The target is UPF0297 protein JR334_04870: MPEEFESTMQFSSEELQEEKVREVIKQVFEALEEKGYSPANQLVGYLLSGDPAYITSYNNARTIISTLERDEIVKVLLNSYLRTKTASE

The starting binder is an antibody Fv: VH: QVQLVQSGAEVKKPGASVKVSCKAFGYTFTDYNIHWVRQAPGQGLEWVGWILPDSGETRYAQKFQGRVTMTRDTSISTAYMELSRLRSDDTAVYYCARSDLAHNLAFDSWGQGTMVTVSS VL: DIQMTQSPSSVSASVGDRVTIACQASQYVAFFLNWYQQRPGKAPQLLIYAASNLHSGVPSRFSGSGSGTDFTLTINSLQPEDFATYYCQQDLLSPFTFGGGTKLEIK

Modelled complex:
Amino acid sequence: MPEEFESTMQFSSEELQEEKVREVIKQVFEALEEKGYSPANQLVGYLLSGDPAYITSYNNARTIISTLERDEIVKVLLNSYLRTKTASE
Amino acid sequence: QVQLVQSGAEVKKPGASVKVSCKAFGYTFTDYNIHWVRQAPGQGLEWVGWILPDSGETRYAQKFQGRVTMTRDTSISTAYMELSRLRSDDTAVYYCARSDLAHNLAFDSWGQGTMVTVSS
Amino acid sequence: DIQMTQSPSSVSASVGDRVTIACQASQYVAFFLNWYQQRPGKAPQLLIYAASNLHSGVPSRFSGSGSGTDFTLTINSLQPEDFATYYCQQDLLSPFTFGGGTKLEIK
């Protein structure tokens, strides 16, 4: 309530969380891809079911993705898609 | 060469427990998931649950909750399924199976099966 | 739980015939559907994963199709080694339930 700093802004807590989500998804995608899996299909299985069996244990991907709630992941993905589609027009 | 080798047949009385082992060969045990499936004589296949060998996390079909415990020992690449308070309708062949994410969660390798007979 | 219904429960056919086996899920499973073959006295073996993909080493006379709730396994030009029991299985939501099986017998 007390401070009024308008000349310099740090990233909001929401923006920092979104960057964390992007980094986690990138690492999980890369781990799945490196093992020769279909990352989109496995991530779809995980997002639809919540079943960690769908994420490889390689490079700690299963542990890393468990630090996020699935609704956080879906929100970031949807916002990224909608922003990108709007910008490309 | 991927292989799952299970412990031998068991004969048990009602009320007892059984522990079946499943030793993995030819791959990195903690990289793949282990499932347990049973088949009563002349019947179809029934999924019992899975264990994730990297963390030890488990998930069981609801009908086995409270009676089944799945564990693993990563130092010897072995998974275990223990079923307690056995009943005659638990008589079945119990399989362990591996799922490889290259095949979604399909079971690409199966153990030879362990016959568990429950009779008085 | 997702119930998997196979039909027929048994089929009698001759070598060289074309056989189709149906599998229906009680709710939407997208492409998360597998097919297994079990010969008498043996463990099941994976035939098809993700509805339509042949597992390594499976002969091309086997094919799978469908998505959502309705799936089909087709065996073209049936061979003597194909007389076995076939199971579908959904792998989207645990428990990863199997169909009741279809026993394929020689006529």

The site spans target helices and loops from Lys35 to Arg62. It offers aromatic rings (Tyr37, Tyr54), small nonpolar residues (Pro52, Ala53), polar groups (Gln42, Ser57) and charges (Lys35, Asp51, Arg62). Numbering is sequential along each chain. All structures and binding outcomes here are computed predictions, not assay measurements.

## Variant 1

Heavy-chain Asp31 forms a salt bridge with target Lys35, and heavy-chain Asn33 hydrogen-bonds to target Arg62 and the Ala53 backbone. What does heavy-chain p.Asp31Ser + p.Asn33Ile do?

The modelled interaction gets weaker. Serine makes no lasting contact, and isoleucine only rests against Ala53. The lost polar bonds probably matter, though the two substitutions cannot be judged separately.

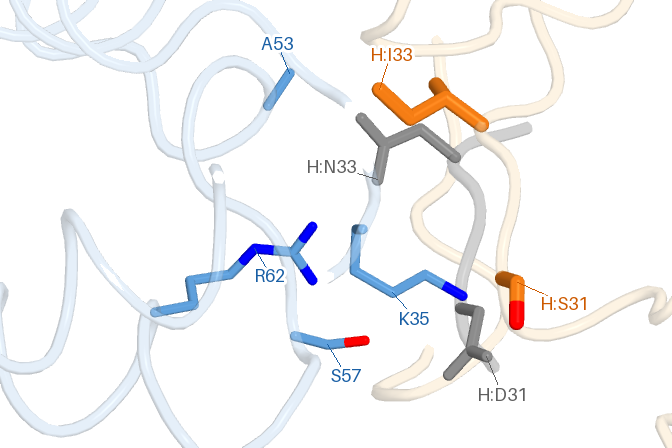
Heavy-chain p.Asp31Ser + p.Asn33Ile, old side chains gray and new orange, with target Lys35, Ala53, Ser57 and Arg62 in blue. Only one of the repeated predictions is pictured each time, with dashes for its possible hydrogen bonds; the discussion ignores those that don't recur across predictions.

## Variant 2

Heavy-chain Asp54 touches target Ser57 and pairs with Arg62, also a partner of heavy-chain Asn33. How does heavy-chain p.Asn33Tyr + p.Asp54Gly fare?

It comes out behind in the prediction. Tyrosine keeps asparagine's hydrogen bonds, but glycine loses aspartate's contacts, and heavy-chain Trp50 releases target Asp51. Either loss could contribute.

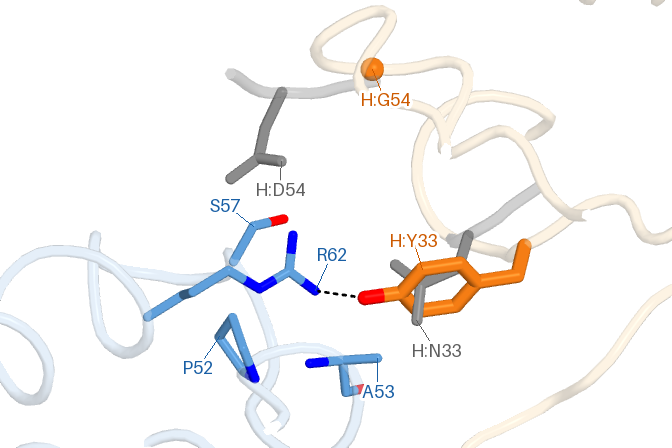
Heavy-chain p.Asn33Tyr + p.Asp54Gly beside target Ala53, Ser57 and Arg62.

## Variant 3

What if heavy-chain p.Asp54Glu + light-chain p.Phe31Gln lengthens the acid paired with target Arg62 and replaces a ring lying against target Asn41?

The variant is predicted to bind more weakly. Glutamate still touches Ser57 but forms no salt bridge, and glutamine only grazes Asn41, so both may carry a cost.

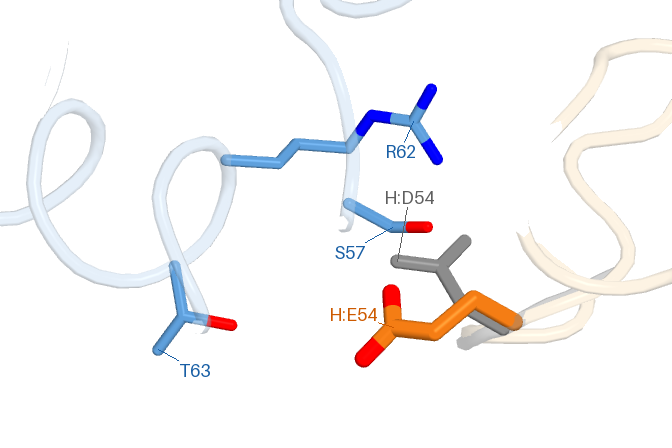
Heavy-chain p.Asp54Glu with target Ser57, Arg62 and Thr63.

## Variant 4

Light-chain Leu93 sits against target Ser49. What follows from light-chain p.Leu93Phe?

This is a predicted gain, and the variant becomes the working design. Phenylalanine meets the same serine. Its broad ring may cover it better, though no new contact explains the result.

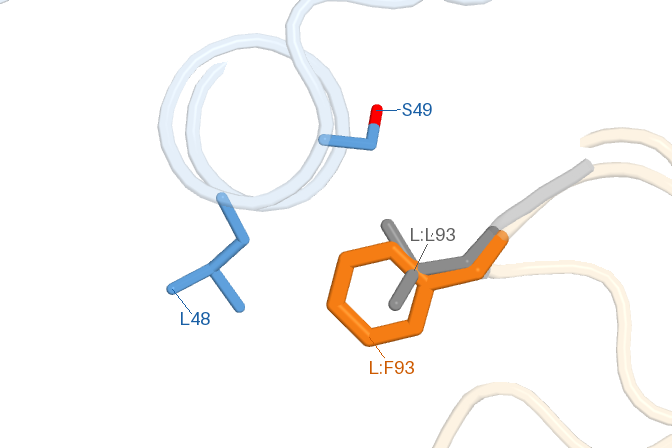
Light-chain p.Leu93Phe near target Leu48 and Ser49.

## Variant 5

Heavy-chain Asn33 still bonds to target Ala53 and Arg62. What does heavy-chain p.Asn33Tyr do alone?

It is expected to hurt. Both bonds survive, but heavy-chain Trp50 loses target Asp51 and heavy-chain Thr30 loses target Ser57. The bulky ring seems to disturb its neighbours.

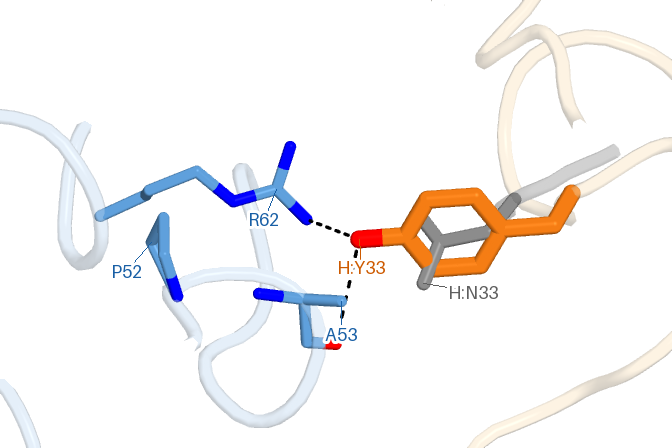
Heavy-chain p.Asn33Tyr with target Pro52, Ala53 and Arg62.

## Variant 6

How does heavy-chain p.Asn33Phe, a ring without a hydroxyl, suit that spot beside target Ala53 and Arg62?

Predicted binding weakens. Phenylalanine touches Ala53 without either hydrogen bond, and the same neighbouring contacts disappear. The position appears to need both small size and polarity.

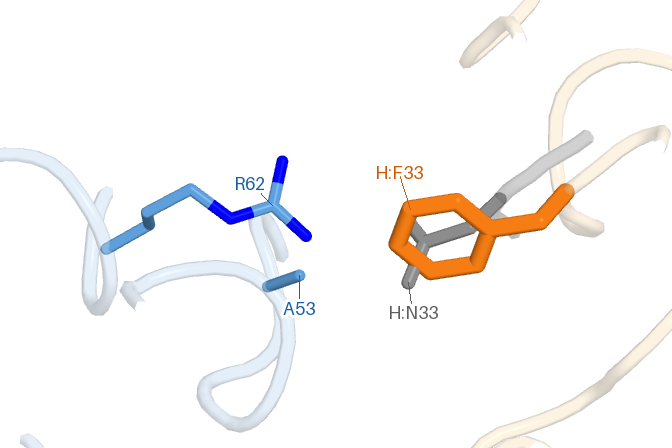
Heavy-chain p.Asn33Phe beside target Ala53 and Arg62.

## Variant 7

Heavy-chain Asp54 pairs with target Arg62, heavy-chain Asn104 bonds to Gln42, heavy-chain Leu105 covers Ala53 and Tyr54, and light-chain Asp91 bonds to Tyr54. What comes of heavy-chain p.Asp54Glu + p.Asn104Thr + p.Leu105Lys + light-chain p.Asp91Glu?

The modelled interaction gets stronger, and all four are carried forward. Lysine, with its long carbon chain and charged tip, keeps leucine's packing and adds a salt bridge to target Asp51. Light-chain Glu91 adds packing against Tyr54, and threonine bonds to Gln42 through its backbone. Together these apparently outweigh losing the Arg62 salt bridge and heavy-chain Trp50's hold on Asp51.

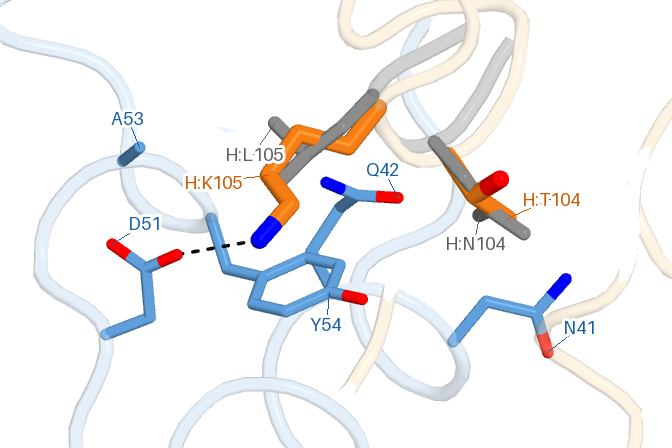
Heavy-chain p.Asn104Thr + p.Leu105Lys with target Gln42, Asp51, Ala53 and Tyr54.

## Variant 8

Heavy-chain Thr104 bonds to target Gln42 through its backbone. What happens when p.Thr104Gly removes its side chain?

The predicted loss is large. Glycine hardly reaches Gln42, and the bond is gone. Threonine's branched side chain probably holds the loop in a shape that flexible glycine cannot maintain.

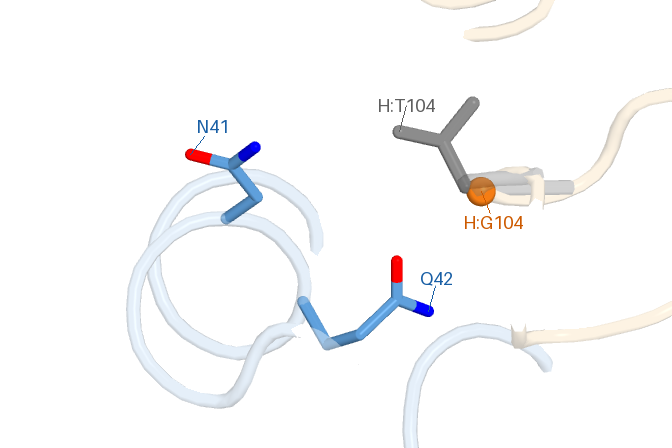
Heavy-chain p.Thr104Gly near target Asn41 and Gln42.

## Variant 9

Heavy-chain Leu52 lies against target Ala53 and Arg62, heavy-chain Glu57 grazes Pro52, heavy-chain Lys105 pairs with Asp51, and light-chain Phe93 meets Ser49. How does heavy-chain p.Leu52Asp + p.Glu57Arg + p.Lys105Val + light-chain p.Phe93Asn compare?

It falls far behind in the prediction. The antibody cannot be placed reliably, so its new contacts are unknown. Removing two nonpolar contacts and a charge pair together is a plausible cause.

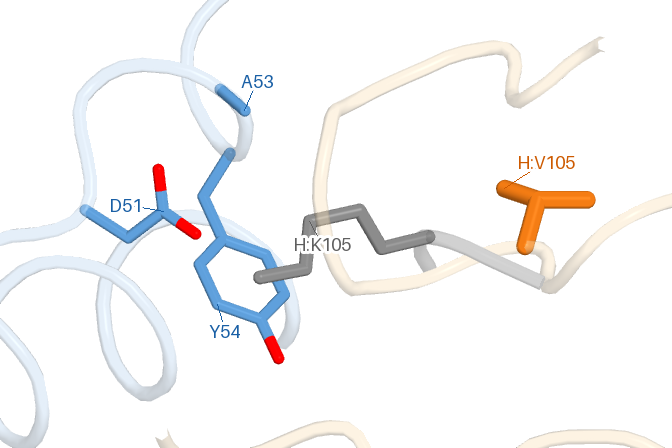
Heavy-chain p.Lys105Val overlaid on the working design's pose, with target Asp51, Ala53 and Tyr54.

## Variant 10

Neither heavy-chain Tyr32 nor heavy-chain Phe107 touches the target consistently. What is the effect of heavy-chain p.Tyr32His + p.Phe107Leu?

The variant is predicted to bind more tightly and becomes the working design. Histidine only brushes target Tyr37, and leucine makes no stable contact. However, heavy-chain Trp50 regains target Asp51 and heavy-chain Lys105 adds packing there, suggesting an indirect effect on loop positioning.

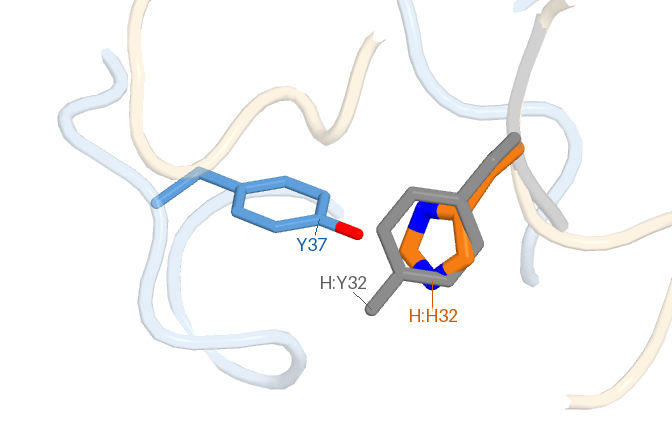
Heavy-chain p.Tyr32His beside target Tyr37.

## Variant 11

Heavy-chain Asp100 just reaches target Tyr37. What does lengthening it with p.Asp100Glu do?

The modelled interaction gets much weaker. Glutamate hydrogen-bonds to Tyr37 and presses against it, but heavy-chain Trp50 loses target Asp51 and Pro52. The new contact may come at the expense of more valuable ones.

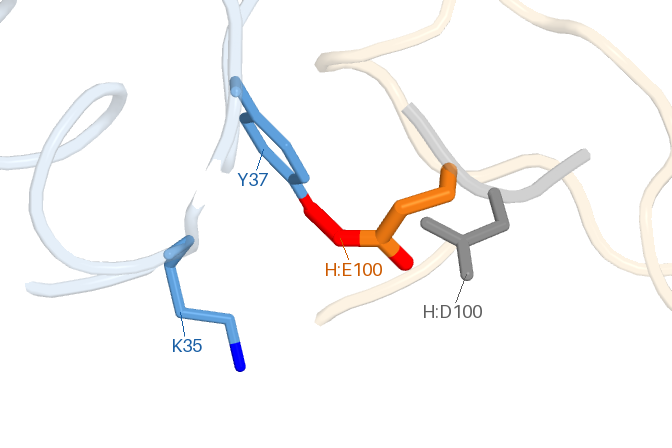
Heavy-chain p.Asp100Glu with target Lys35 and Tyr37.

## Variant 12

Heavy-chain Thr104 and Lys105 hold target Gln42 and Asp51, light-chain Phe31 meets Asn41, and light-chain Phe32 covers Val44, Gly45 and Tyr54. What about heavy-chain p.Thr104Asn + p.Lys105Trp + light-chain p.Phe31His + p.Phe32Tyr?

A large predicted loss follows, and the pose shifts. Tryptophan bonds to Tyr54, and the new tyrosine to the Asn41 and Gly45 backbones, while histidine loses touch. These new bonds apparently cannot replace the vanished Asp51 salt bridge and Gln42 bond.

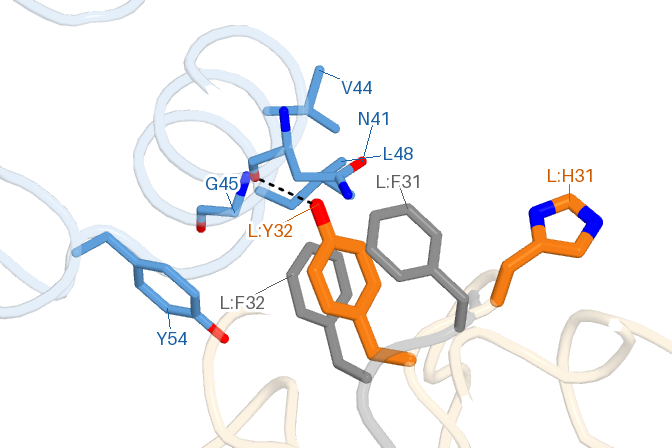
Light-chain p.Phe31His + p.Phe32Tyr near target Asn41, Val44, Gly45 and Tyr54.

## Variant 13

Heavy-chain Leu101 nestles among target Tyr37, Tyr54, Ile55 and Thr56, light-chain Glu91 bonds to Tyr54, and heavy-chain Arg59 and Asp100 only skim the surface. How does heavy-chain p.Arg59His + p.Asp100Glu + p.Leu101Gly + light-chain p.Glu91Asp fare?

It is expected to hurt greatly, and no dependable pose emerges. Stripping away leucine's packing is a likely factor, but the position 100 substitution is already costly alone.

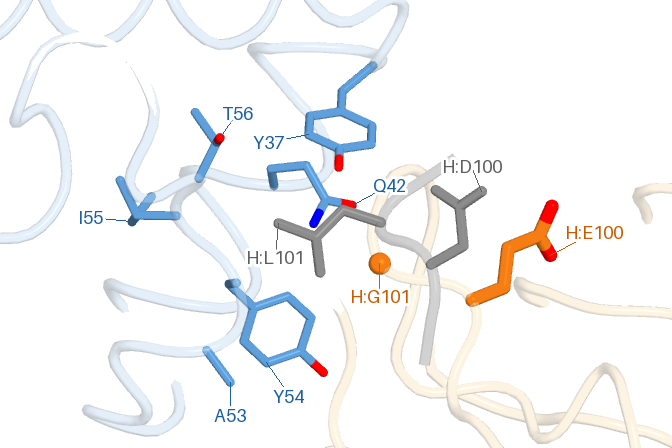
Heavy-chain p.Asp100Glu + p.Leu101Gly with target Tyr37, Tyr54, Ile55 and Thr56.

## Variant 14

Heavy-chain Lys105 pairs with target Asp51 and lies across Ala53 and Tyr54. What happens when p.Lys105Leu restores the starting residue?

The variant is predicted to bind more weakly. Leucine keeps Ala53 and Tyr54 but loses Asp51, and light-chain Glu91 loses part of its hold on Tyr54. This single substitution suggests that lysine's charge matters beyond its packing.

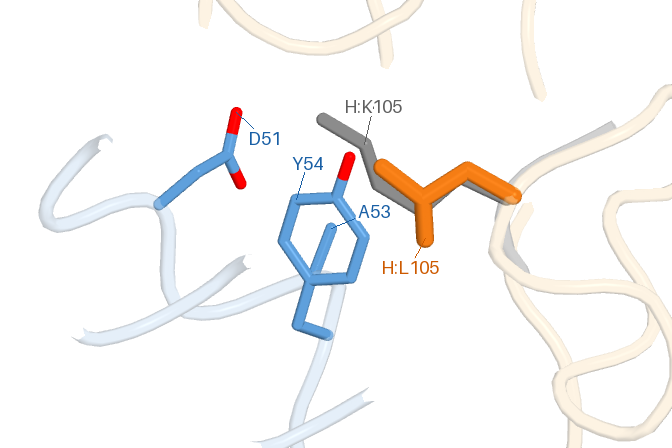
Heavy-chain p.Lys105Leu beside target Asp51, Ala53 and Tyr54.

## Variant 15

Heavy-chain Asn33 bonds to target Ala53 and Arg62, heavy-chain Glu54 and Lys105 meet target Ser57 and Asp51, and heavy-chain Leu107 has no regular partner. What results from heavy-chain p.Asn33Phe + p.Glu54Gly + p.Lys105Leu + p.Leu107Phe?

Computed binding is far weaker. Among the new residues, only Phe33 and Leu105 make steady contact, with target Ala53 and Tyr54 respectively. Heavy-chain Trp50 also loses target Asp51 and Pro52, so several losses probably accumulate.

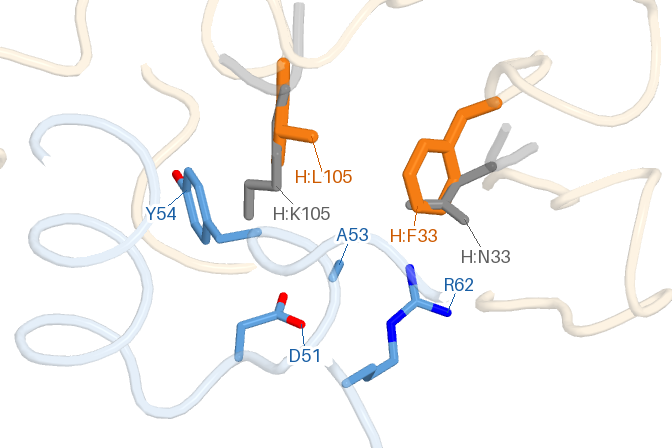
Heavy-chain p.Asn33Phe + p.Lys105Leu with target Asp51, Ala53, Tyr54 and Arg62.

## Variant 16

Heavy-chain Leu101, Thr104 and Lys105 engage the target's Tyr37 patch, Gln42 and Asp51 respectively, and light-chain Glu91 bonds to target Tyr54. Where does heavy-chain p.Leu101Asn + p.Thr104Ser + p.Lys105Met + light-chain p.Glu91Trp land?

It comes out far behind in the prediction. Asparagine trades leucine's packing for a bond to the target Lys35 backbone, and methionine cannot form the salt bridge. Serine still bonds to Gln42, but tryptophan drops the side-chain bond to Tyr54. Lost packing and charge pairing likely share the blame.

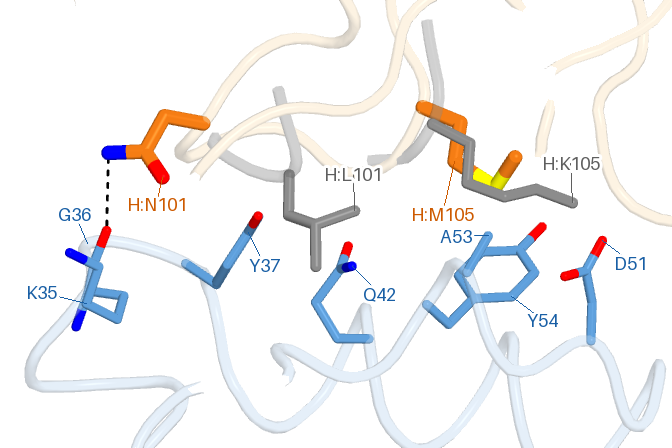
Heavy-chain p.Leu101Asn + p.Lys105Met near target Lys35, Tyr37, Asp51 and Tyr54.

## Variant 17

Heavy-chain Asp31 now only grazes target Lys35, while heavy-chain Trp50 bonds to target Asp51 and covers Asp51 through Ala53. What does heavy-chain p.Asp31Trp + p.Trp50Leu bring?

The modelled interaction weakens sharply. The new tryptophan leans on Lys35, but leucine makes no lasting contact, and heavy-chain Asn33 loses its hydrogen bonds. Removing the large ring at position 50 is the likelier cause, although it is not tested alone.

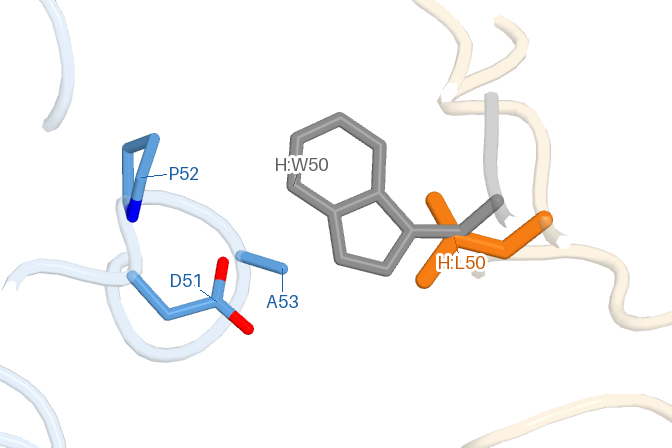
Heavy-chain p.Trp50Leu with target Asp51, Pro52 and Ala53.

## The final design

Variant 10 is the best overall and is predicted to bind far more tightly than the start. It carries heavy-chain p.Tyr32His + p.Asp54Glu + p.Asn104Thr + p.Leu105Lys + p.Phe107Leu and light-chain p.Asp91Glu + p.Leu93Phe.

Its sequence is: VH: QVQLVQSGAEVKKPGASVKVSCKAFGYTFTDHNIHWVRQAPGQGLEWVGWILPESGETRYAQKFQGRVTMTRDTSISTAYMELSRLRSDDTAVYYCARSDLAHTKALDSWGQGTMVTVSS VL: DIQMTQSPSSVSASVGDRVTIACQASQYVAFFLNWYQQRPGKAPQLLIYAASNLHSGVPSRFSGSGSGTDFTLTINSLQPEDFATYYCQQELFSPFTFGGGTKLEIK

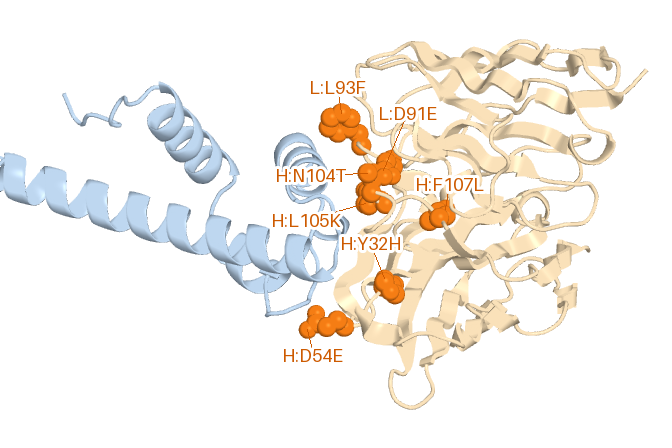
The final complex, target pale blue and binder pale orange, with side chains that differ from the start as orange spheres.

The predictions favor a binder that surrounds target Asp51 through Tyr54. On the heavy-chain side, this means lysine at 105 for charge pairing and packing, tryptophan at 50 for a broad ring that also donates a hydrogen bond, and small, polar asparagine at 33. Nonpolar leucine at 101 covers the patch around target Tyr37, and threonine at 104 supports a backbone bond to target Gln42. On the light-chain side, the favored design has Glu91 and Phe32 against target Tyr54, and an aromatic ring at 93 against target Ser49.

The predictions disfavor rings at heavy-chain 33, glutamate at 100, glycine at 104 and uncharged residues at 105. They also argue against adding peripheral contacts when heavy-chain Trp50 or Lys105 gives up target Asp51 in exchange.